Target, an OmpA family protein from Alphaproteobacteria: MVNNAVNNARNCGVASVQIDGHTDTSGSATYNQGLSERRARAVRDEMVRLGVPTGSISLNAFGQTQLAVQTRDGVREPLNRRAEVRMDLR

Starting nanobody, numbered sequentially along its chain: QVQLQESGGGLVQPGGSLRLSCAASGGTGIDLLMSWVRQAPGEGREWVSSIASANGRTFYADSVKGRFTIARDNVKNTLYLLMDSLKSDDTAVYYCAKLVLTEDDNVYVHWGQGTQVTVSS

Folding the sequences together gives this model.
Amino acid sequence: MVNNAVNNARNCGVASVQIDGHTDTSGSATYNQGLSERRARAVRDEMVRLGVPTGSISLNAFGQTQLAVQTRDGVREPLNRRAEVRMDLR
Amino acid sequence: QVQLQESGGGLVQPGGSLRLSCAASGGTGIDLLMSWVRQAPGEGREWVSSIASANGRTFYADSVKGRFTIARDNVKNTLYLLMDSLKSDDTAVYYCAKLVLTEDDNVYVHWGQGTQVTVSS
């Protein structure tokens, strides 16, 4: 039996789990938007397998628009090819 | 590629305390989330606690909230679970889990071998 994030979401003004997908600038903006969404979905799926309720998880796909390391357009940068998991209280 | 090794389990009386450790080594991916998950005999896995790598926020199952504290030492690459006010219901094998985005753009959960916690009078 799992007393998980759903219980916490109901208790104190709703904690949310945000999954942010990102890319570098080496693909088209349209392609990278889709790629960032796929990354975020893969992360969500694994968090659900850990027992985190899907109802508390939001996905954000940023494509290439929020770089961890600033680069020009068209640059491969492994540090920008990422996903982030954040847990916020409201 | 990632190796996780839990330690610190043992036999403790109700009301007692234990500190679990999970030493992480290897791997080249990006850490997204580290978690503790437990499994009591004959039960499914129960998520216990997580810490998010991006903002360091912690999250707990209701069954352990106020009694357990998750913490991470980034210098030692070690995850901790400080367990206070232990109850017989906390008896389980405790697993460390690391959610990783790999170099190959895959998402995996890596699991440790587990450490036994037994709460008994």

Every structure and binding outcome described here is computed, and none is measured.

## Mutant 1

Problem: What does binder Leu32 to Ile, in CDR1, do?

Solution: It is predicted to be advantageous and becomes the reference, the design on which further substitutions are made. Ile keeps Leu's contacts with target Val43 and Ala83 and adds Val85, suggesting that its branching suits this hydrophobic patch. Binder Leu99 also gains target Val43, while binder Ile30 loses target Arg82.

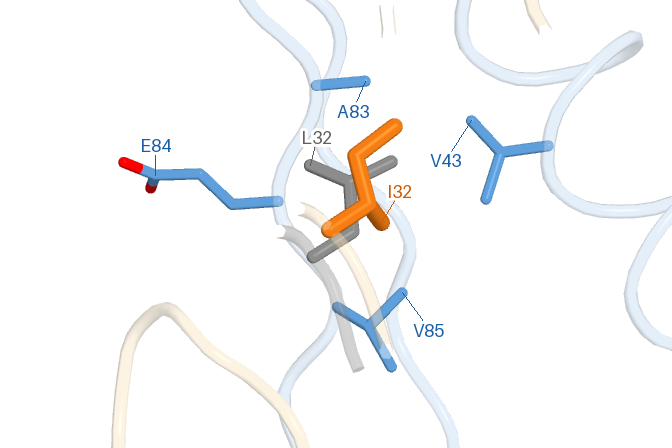
Leu32 to Ile (old side chain gray, new orange), with target Val43, Ala83 and Val85 in blue. Throughout, dashed lines are the polar contacts of just the one model drawn; the text counts only contacts that most of the models share.

## Mutant 2

Problem: How does binder Asn55 to Asp, in CDR2, fare?

Solution: Predicted affinity is higher, and Asp55 joins the reference. Asn only grazes the target strand from Val85 to Met87, whereas Asp rests against Arg86, plausibly drawn by its positive charge. Binder Leu99 loses target Val43.

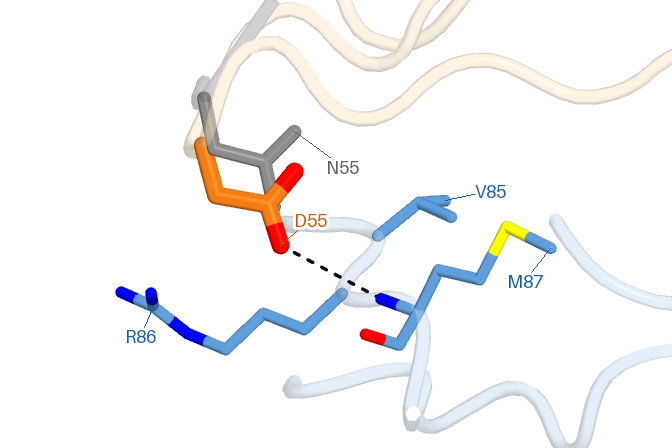
Asn55 to Asp, with target Val85, Arg86 and Met87.

## Mutant 3

Problem: What follows from binder Val109 to Thr, in CDR3?

Solution: The substitution is predicted to be tolerated, leaving the reference unchanged. Packing against target Glu46 and Leu50 gives way to a hydrogen bond with Glu46, apparently an even trade.

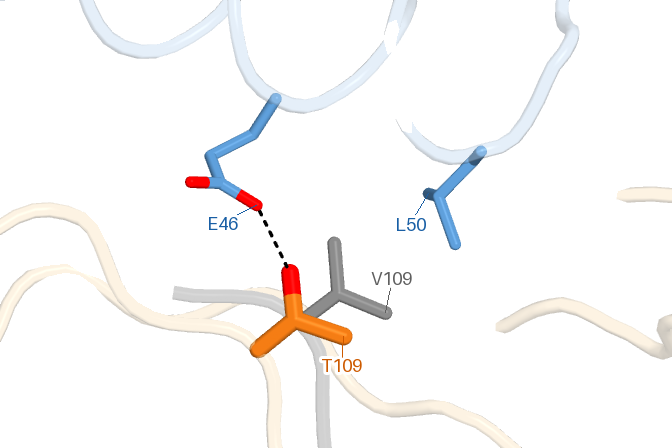
Val109 to Thr, with target Glu46 and Leu50.

## Mutant 4

Problem: What if binder Ser35 to Met, in CDR1, accompanies Val107 to Ala, in CDR3?

Solution: The pair is predicted to be severely damaging. In the reference, Ser35 brushes target Leu50, and Val107 sits against the target helix at Ala42 and Val43. The mutant cannot be placed reliably on the target, so its contacts offer no explanation.

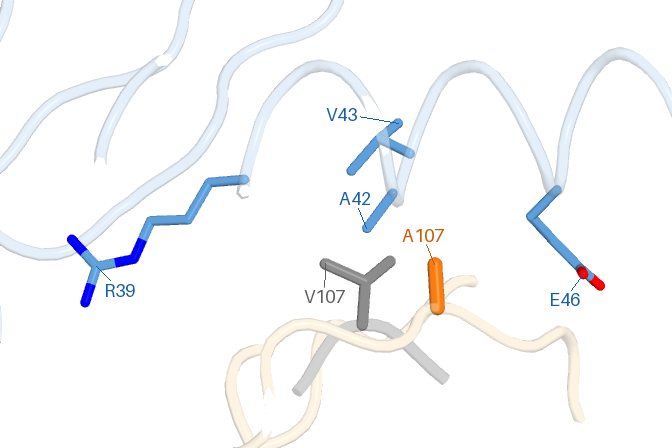
Val107 to Ala, with target Ala42 and Val43.

## Mutant 5

Problem: How does binder Val107 to Leu compare?

Solution: Predicted affinity is lower. Leu retains target Ala42 and Val43 and also reaches Glu46, so lost contact is not the explanation. Its shape may fit the helix less comfortably.

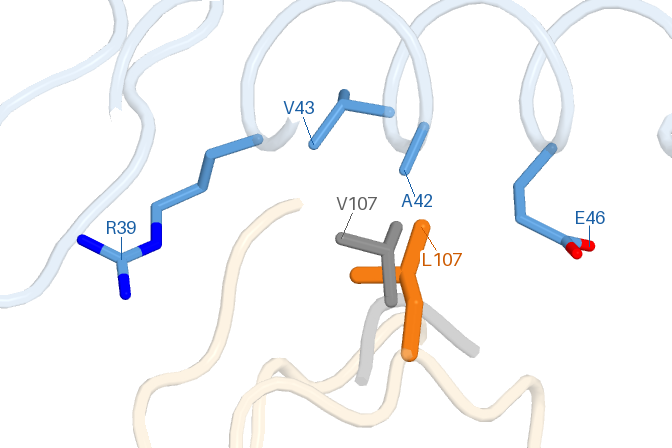
Val107 to Leu, with target Ala42, Val43 and Glu46.

## Mutant 6

Problem: What does binder Ala54 to Arg, in CDR2, do?

Solution: It is predicted to be tolerated, and the reference keeps Ala. Both side chains contact target Glu84, and Arg adds a salt bridge to it. However, binder Asp55 loses target Arg86, which may cancel the benefit.

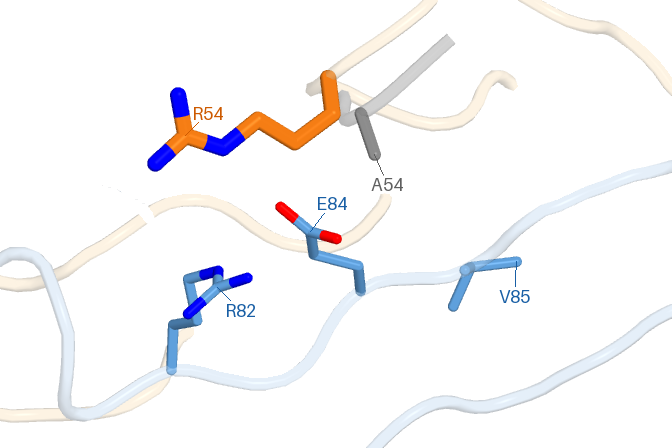
Ala54 to Arg, with target Glu84.

## Mutant 7

Problem: What happens with binder Asp105 to Ser plus Val107 to Ala, both in CDR3?

Solution: Together they are predicted to be damaging. Ser touches target Arg38 but replaces the salt bridge to target Arg39 with a hydrogen bond. Ala keeps target Ala42 and exchanges Val43 for Glu46, while binder Leu99 gains target Met47. Either the missing charge or the smaller hydrophobic group could be responsible.

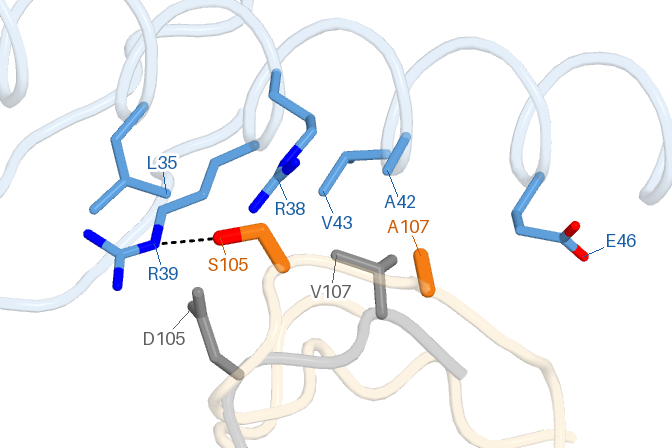
Asp105 to Ser and Val107 to Ala, with target Arg38, Arg39, Ala42 and Val43.

## Mutant 8

Problem: How does binder Leu101 to Val, in CDR3, fare?

Solution: This mutant has lower predicted affinity. Leu lies against target Arg82, whereas Val meets target Arg39, and binder Ile32 loses target Val43. Shortening one side chain may thus disturb the packing of another loop.

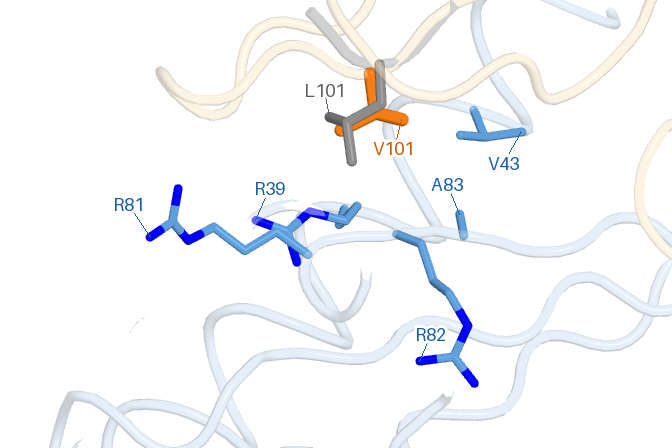
Leu101 to Val, with target Arg39, Val43 and Arg82.

## Mutant 9

Problem: What is the effect of binder Val107 to His?

Solution: Predicted affinity is much lower. His keeps target Ala42 but loses Val43, and the nanobody shifts, probably because the polar ring fits poorly. New contacts do not compensate: binder Glu103 meets target Arg81, and binder Asp105 touches target Leu35 and forms a salt bridge with Arg38.

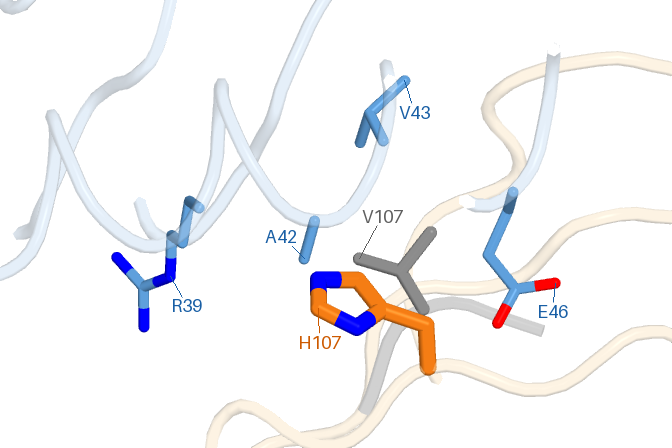
Val107 to His, with target Ala42 and Val43.

## Mutant 10

Problem: What does binder Leu33 to Asn, in CDR1, change?

Solution: It is predicted to be highly damaging. Leu presses against target Met47, whereas polar Asn hardly reaches Met47 or Val85, suggesting the loss of a hydrophobic anchor. Binder Asp55 and Arg57 also lose target Arg86 and Met87, respectively, although binder Phe59 gains target Val85.

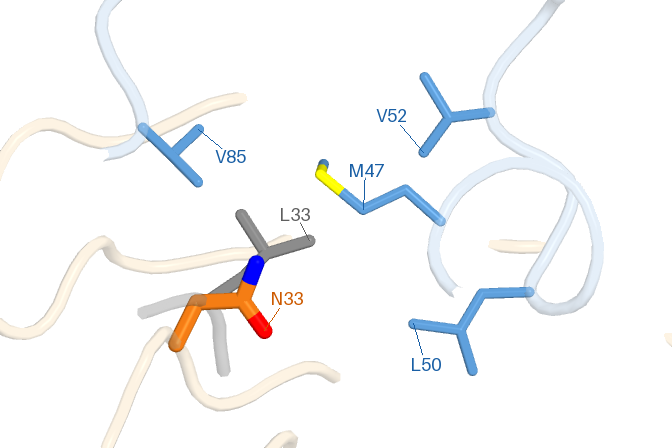
Leu33 to Asn, with target Met47 and Val85.

## Mutant 11

Problem: What should we expect from binder Leu101 to Gln?

Solution: Predicted affinity is lower. Gln keeps target Arg82, adds Arg39, and hydrogen-bonds to the target backbone at Arg81 and Ala83. These gains do not explain the result, though removing water from an amide may cost more than its new bonds repay.

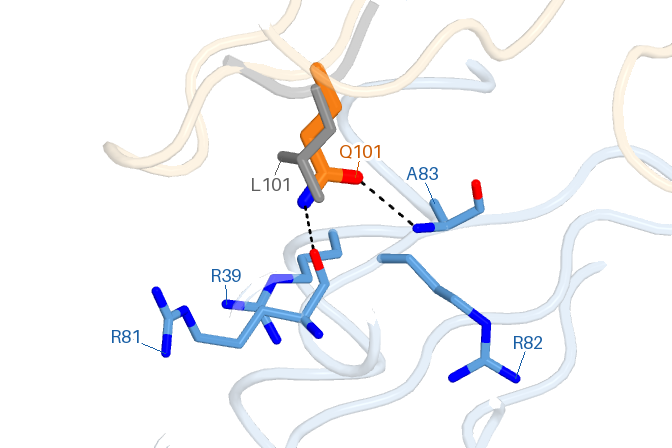
Leu101 to Gln, with target Arg39, Arg81, Arg82 and Ala83.

## Mutant 12

Problem: How does binder Asp55 to Ser compare?

Solution: The substitution is predicted to be damaging. Ser gives up target Arg86 and only skims Val85, which binder Phe59 now contacts. Since Asn and Ser both trail Asp, negative charge probably matters here.

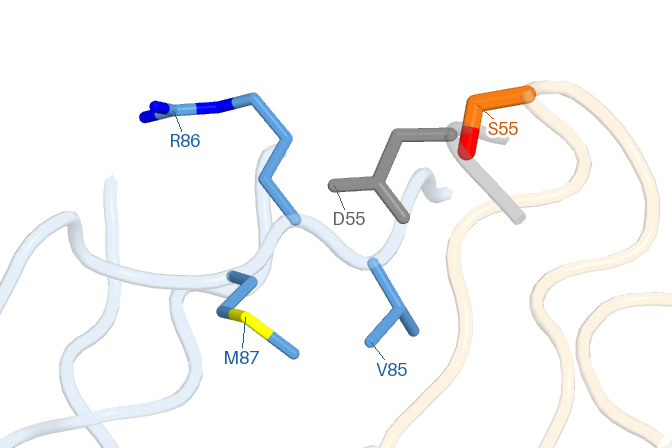
Asp55 to Ser, with target Val85 and Arg86.

## Mutant 13

Problem: What comes of binder Ile32 to Val together with Val107 to Ala?

Solution: The pair has lower predicted affinity. Val32 holds target Val43 and Val85 but loses Ala83. Ala107 keeps target Ala42 and Val43 and adds Glu46, while binder Leu99 and Asp105 gain packing against target Val43 and Arg39, respectively. The smaller side chains may fill the interface less well, but their effects cannot be separated.

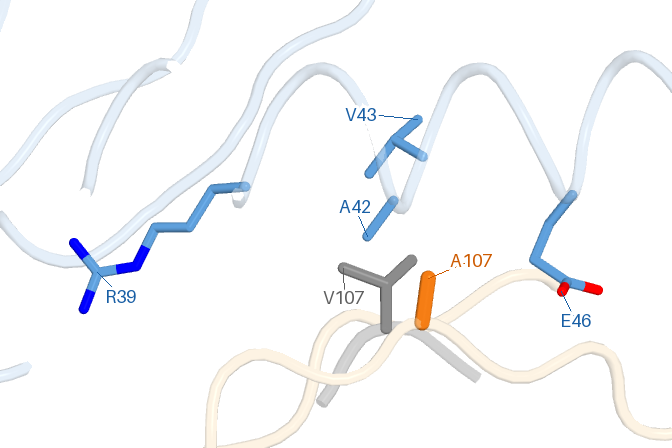
Val107 to Ala, with target Ala42, Val43 and Glu46.

## Mutant 14

Problem: What comes of binder Ile30 to Ser, in CDR1, together with Val107 to Ile?

Solution: The pair is predicted to be advantageous, and both enter the reference. Position 30 stays peripheral, brushing target Arg82 instead of Arg81, and Ile107 meets the same target Ala42 and Val43 as Val did. Fuller packing at 107 or a more polar edge at 30 could help, but neither is tested alone.

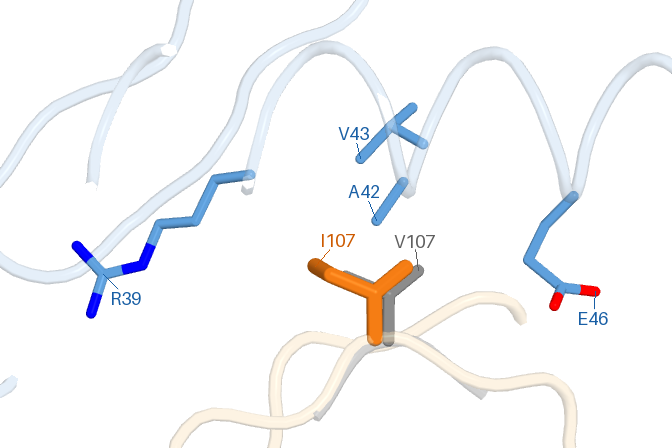
Val107 to Ile, with target Ala42 and Val43.

## Mutant 15

Problem: What does binder Ile107 to Leu do?

Solution: Predicted affinity is lower. Both isomers contact target Ala42 and Val43, and binder Glu103 gains target Pro78, so the contacts reveal no cause. Leu now trails both Val and Ile, suggesting a preference for branching close to the backbone.

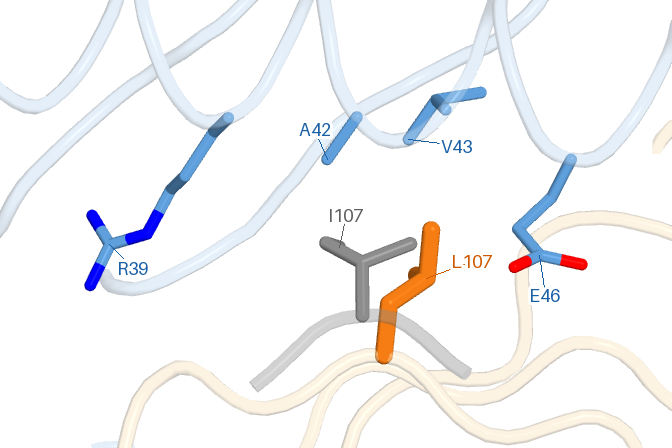
Ile107 to Leu, with target Ala42 and Val43.

## Mutant 16

Problem: How does binder Ile32 to Trp fare alongside Ile107 to Val?

Solution: The combination is predicted to be severely damaging. No dependable binding arrangement emerges to compare with the two isoleucines' contacts around target Val43. Because earlier references accommodate Val107, the likelier cause is Trp's bulk, where Ile32 fits against target Val43, Ala83 and Val85.

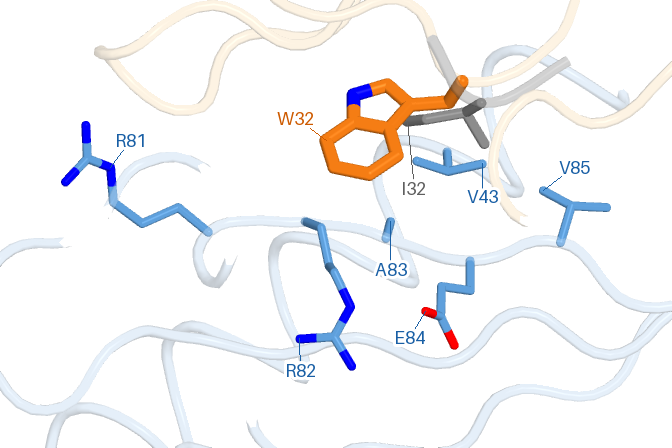
Ile32 to Trp, with target Val43, Ala83 and Val85.

## Mutant 17

Problem: What follows from binder Asp105 to Met?

Solution: Lower predicted affinity follows. Met lies against target Arg39 and Arg81 but cannot form Asp's salt bridge with Arg39. Nonpolar packing seems a poor replacement for charge pairing on this basic surface.

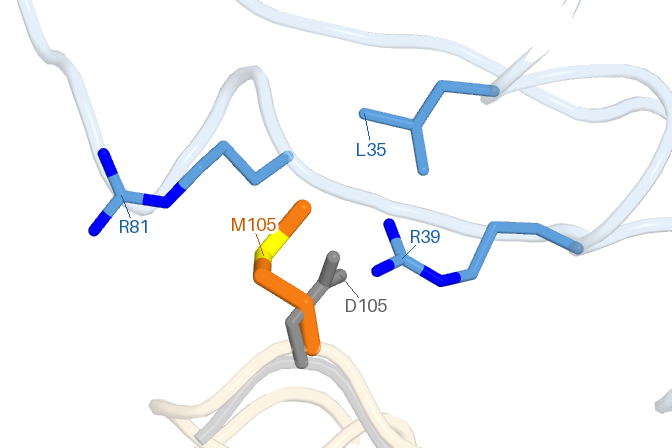
Asp105 to Met, with target Arg39 and Arg81.

## Mutant 18

Problem: What is the effect of binder Leu33 to Tyr?

Solution: Predicted affinity is far lower. Tyr keeps target Met47 and adds Leu50, which leaves the drop unexplained. Taken with Asn33, it suggests that this site needs a nonpolar side chain of moderate size.

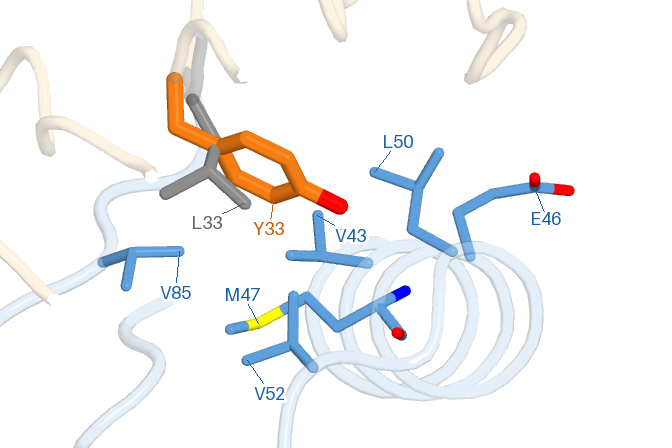
Leu33 to Tyr, with target Met47 and Leu50.

## Mutant 19

Problem: What does binder Ile32 to Leu do in the present reference?

Solution: It is predicted to be damaging. Leu keeps target Val43 and Ala83 but loses Val85, mirroring the first mutant and supporting a role for that contact. Target Arg39 also loses binder Leu101 and gains binder Ile107.

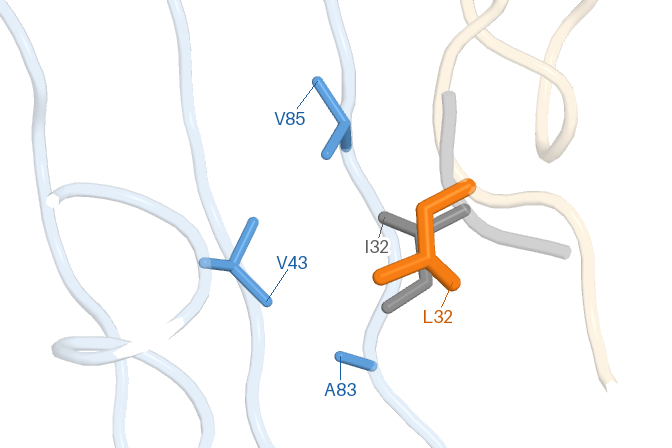
Ile32 to Leu, with target Val43, Ala83 and Val85.

## What the target wants

The best design overall is mutant 14: QVQLQESGGGLVQPGGSLRLSCAASGGTGSDILMSWVRQAPGEGREWVSSIASADGRTFYADSVKGRFTIARDNVKNTLYLLMDSLKSDDTAVYYCAKLVLTEDDNIYVHWGQGTQVTVSS

It carries Ile30 to Ser, Leu32 to Ile, Asn55 to Asp and Val107 to Ile. Its predicted affinity is much higher than the starting nanobody's, and its interface is modelled with moderate confidence.

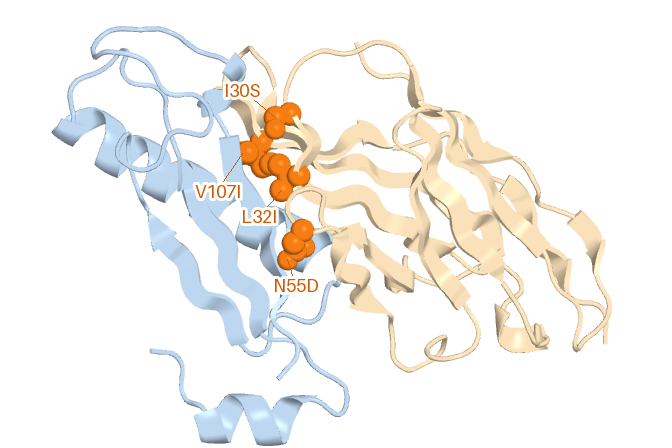
The final complex, with the target pale blue, the binder pale orange and the substituted side chains as orange spheres.

The predictions favor a closely fitted aliphatic core on the binder: Ile32 against target Val43, Ala83 and Val85, Leu33 against target Met47, Leu101 against target Arg82, and Ile or Val at 107 against target Ala42 and Val43. Around this core they favor acidic side chains. Binder Asp105 pairs with target Arg39, and binder Asp55 sits by the target's Arg86 strand, hydrogen-bonding to the Met87 backbone in the final model. Binder positions 54 and 109 appear more forgiving, accepting Arg and Thr, respectively.

The predictions argue against putting rings or polar groups in the core, shortening Leu101, placing Leu at 32 or 107, or removing either aspartate's charge. Extra contacts often bring no predicted gain, so shape and charge appear to be the better guides on this surface.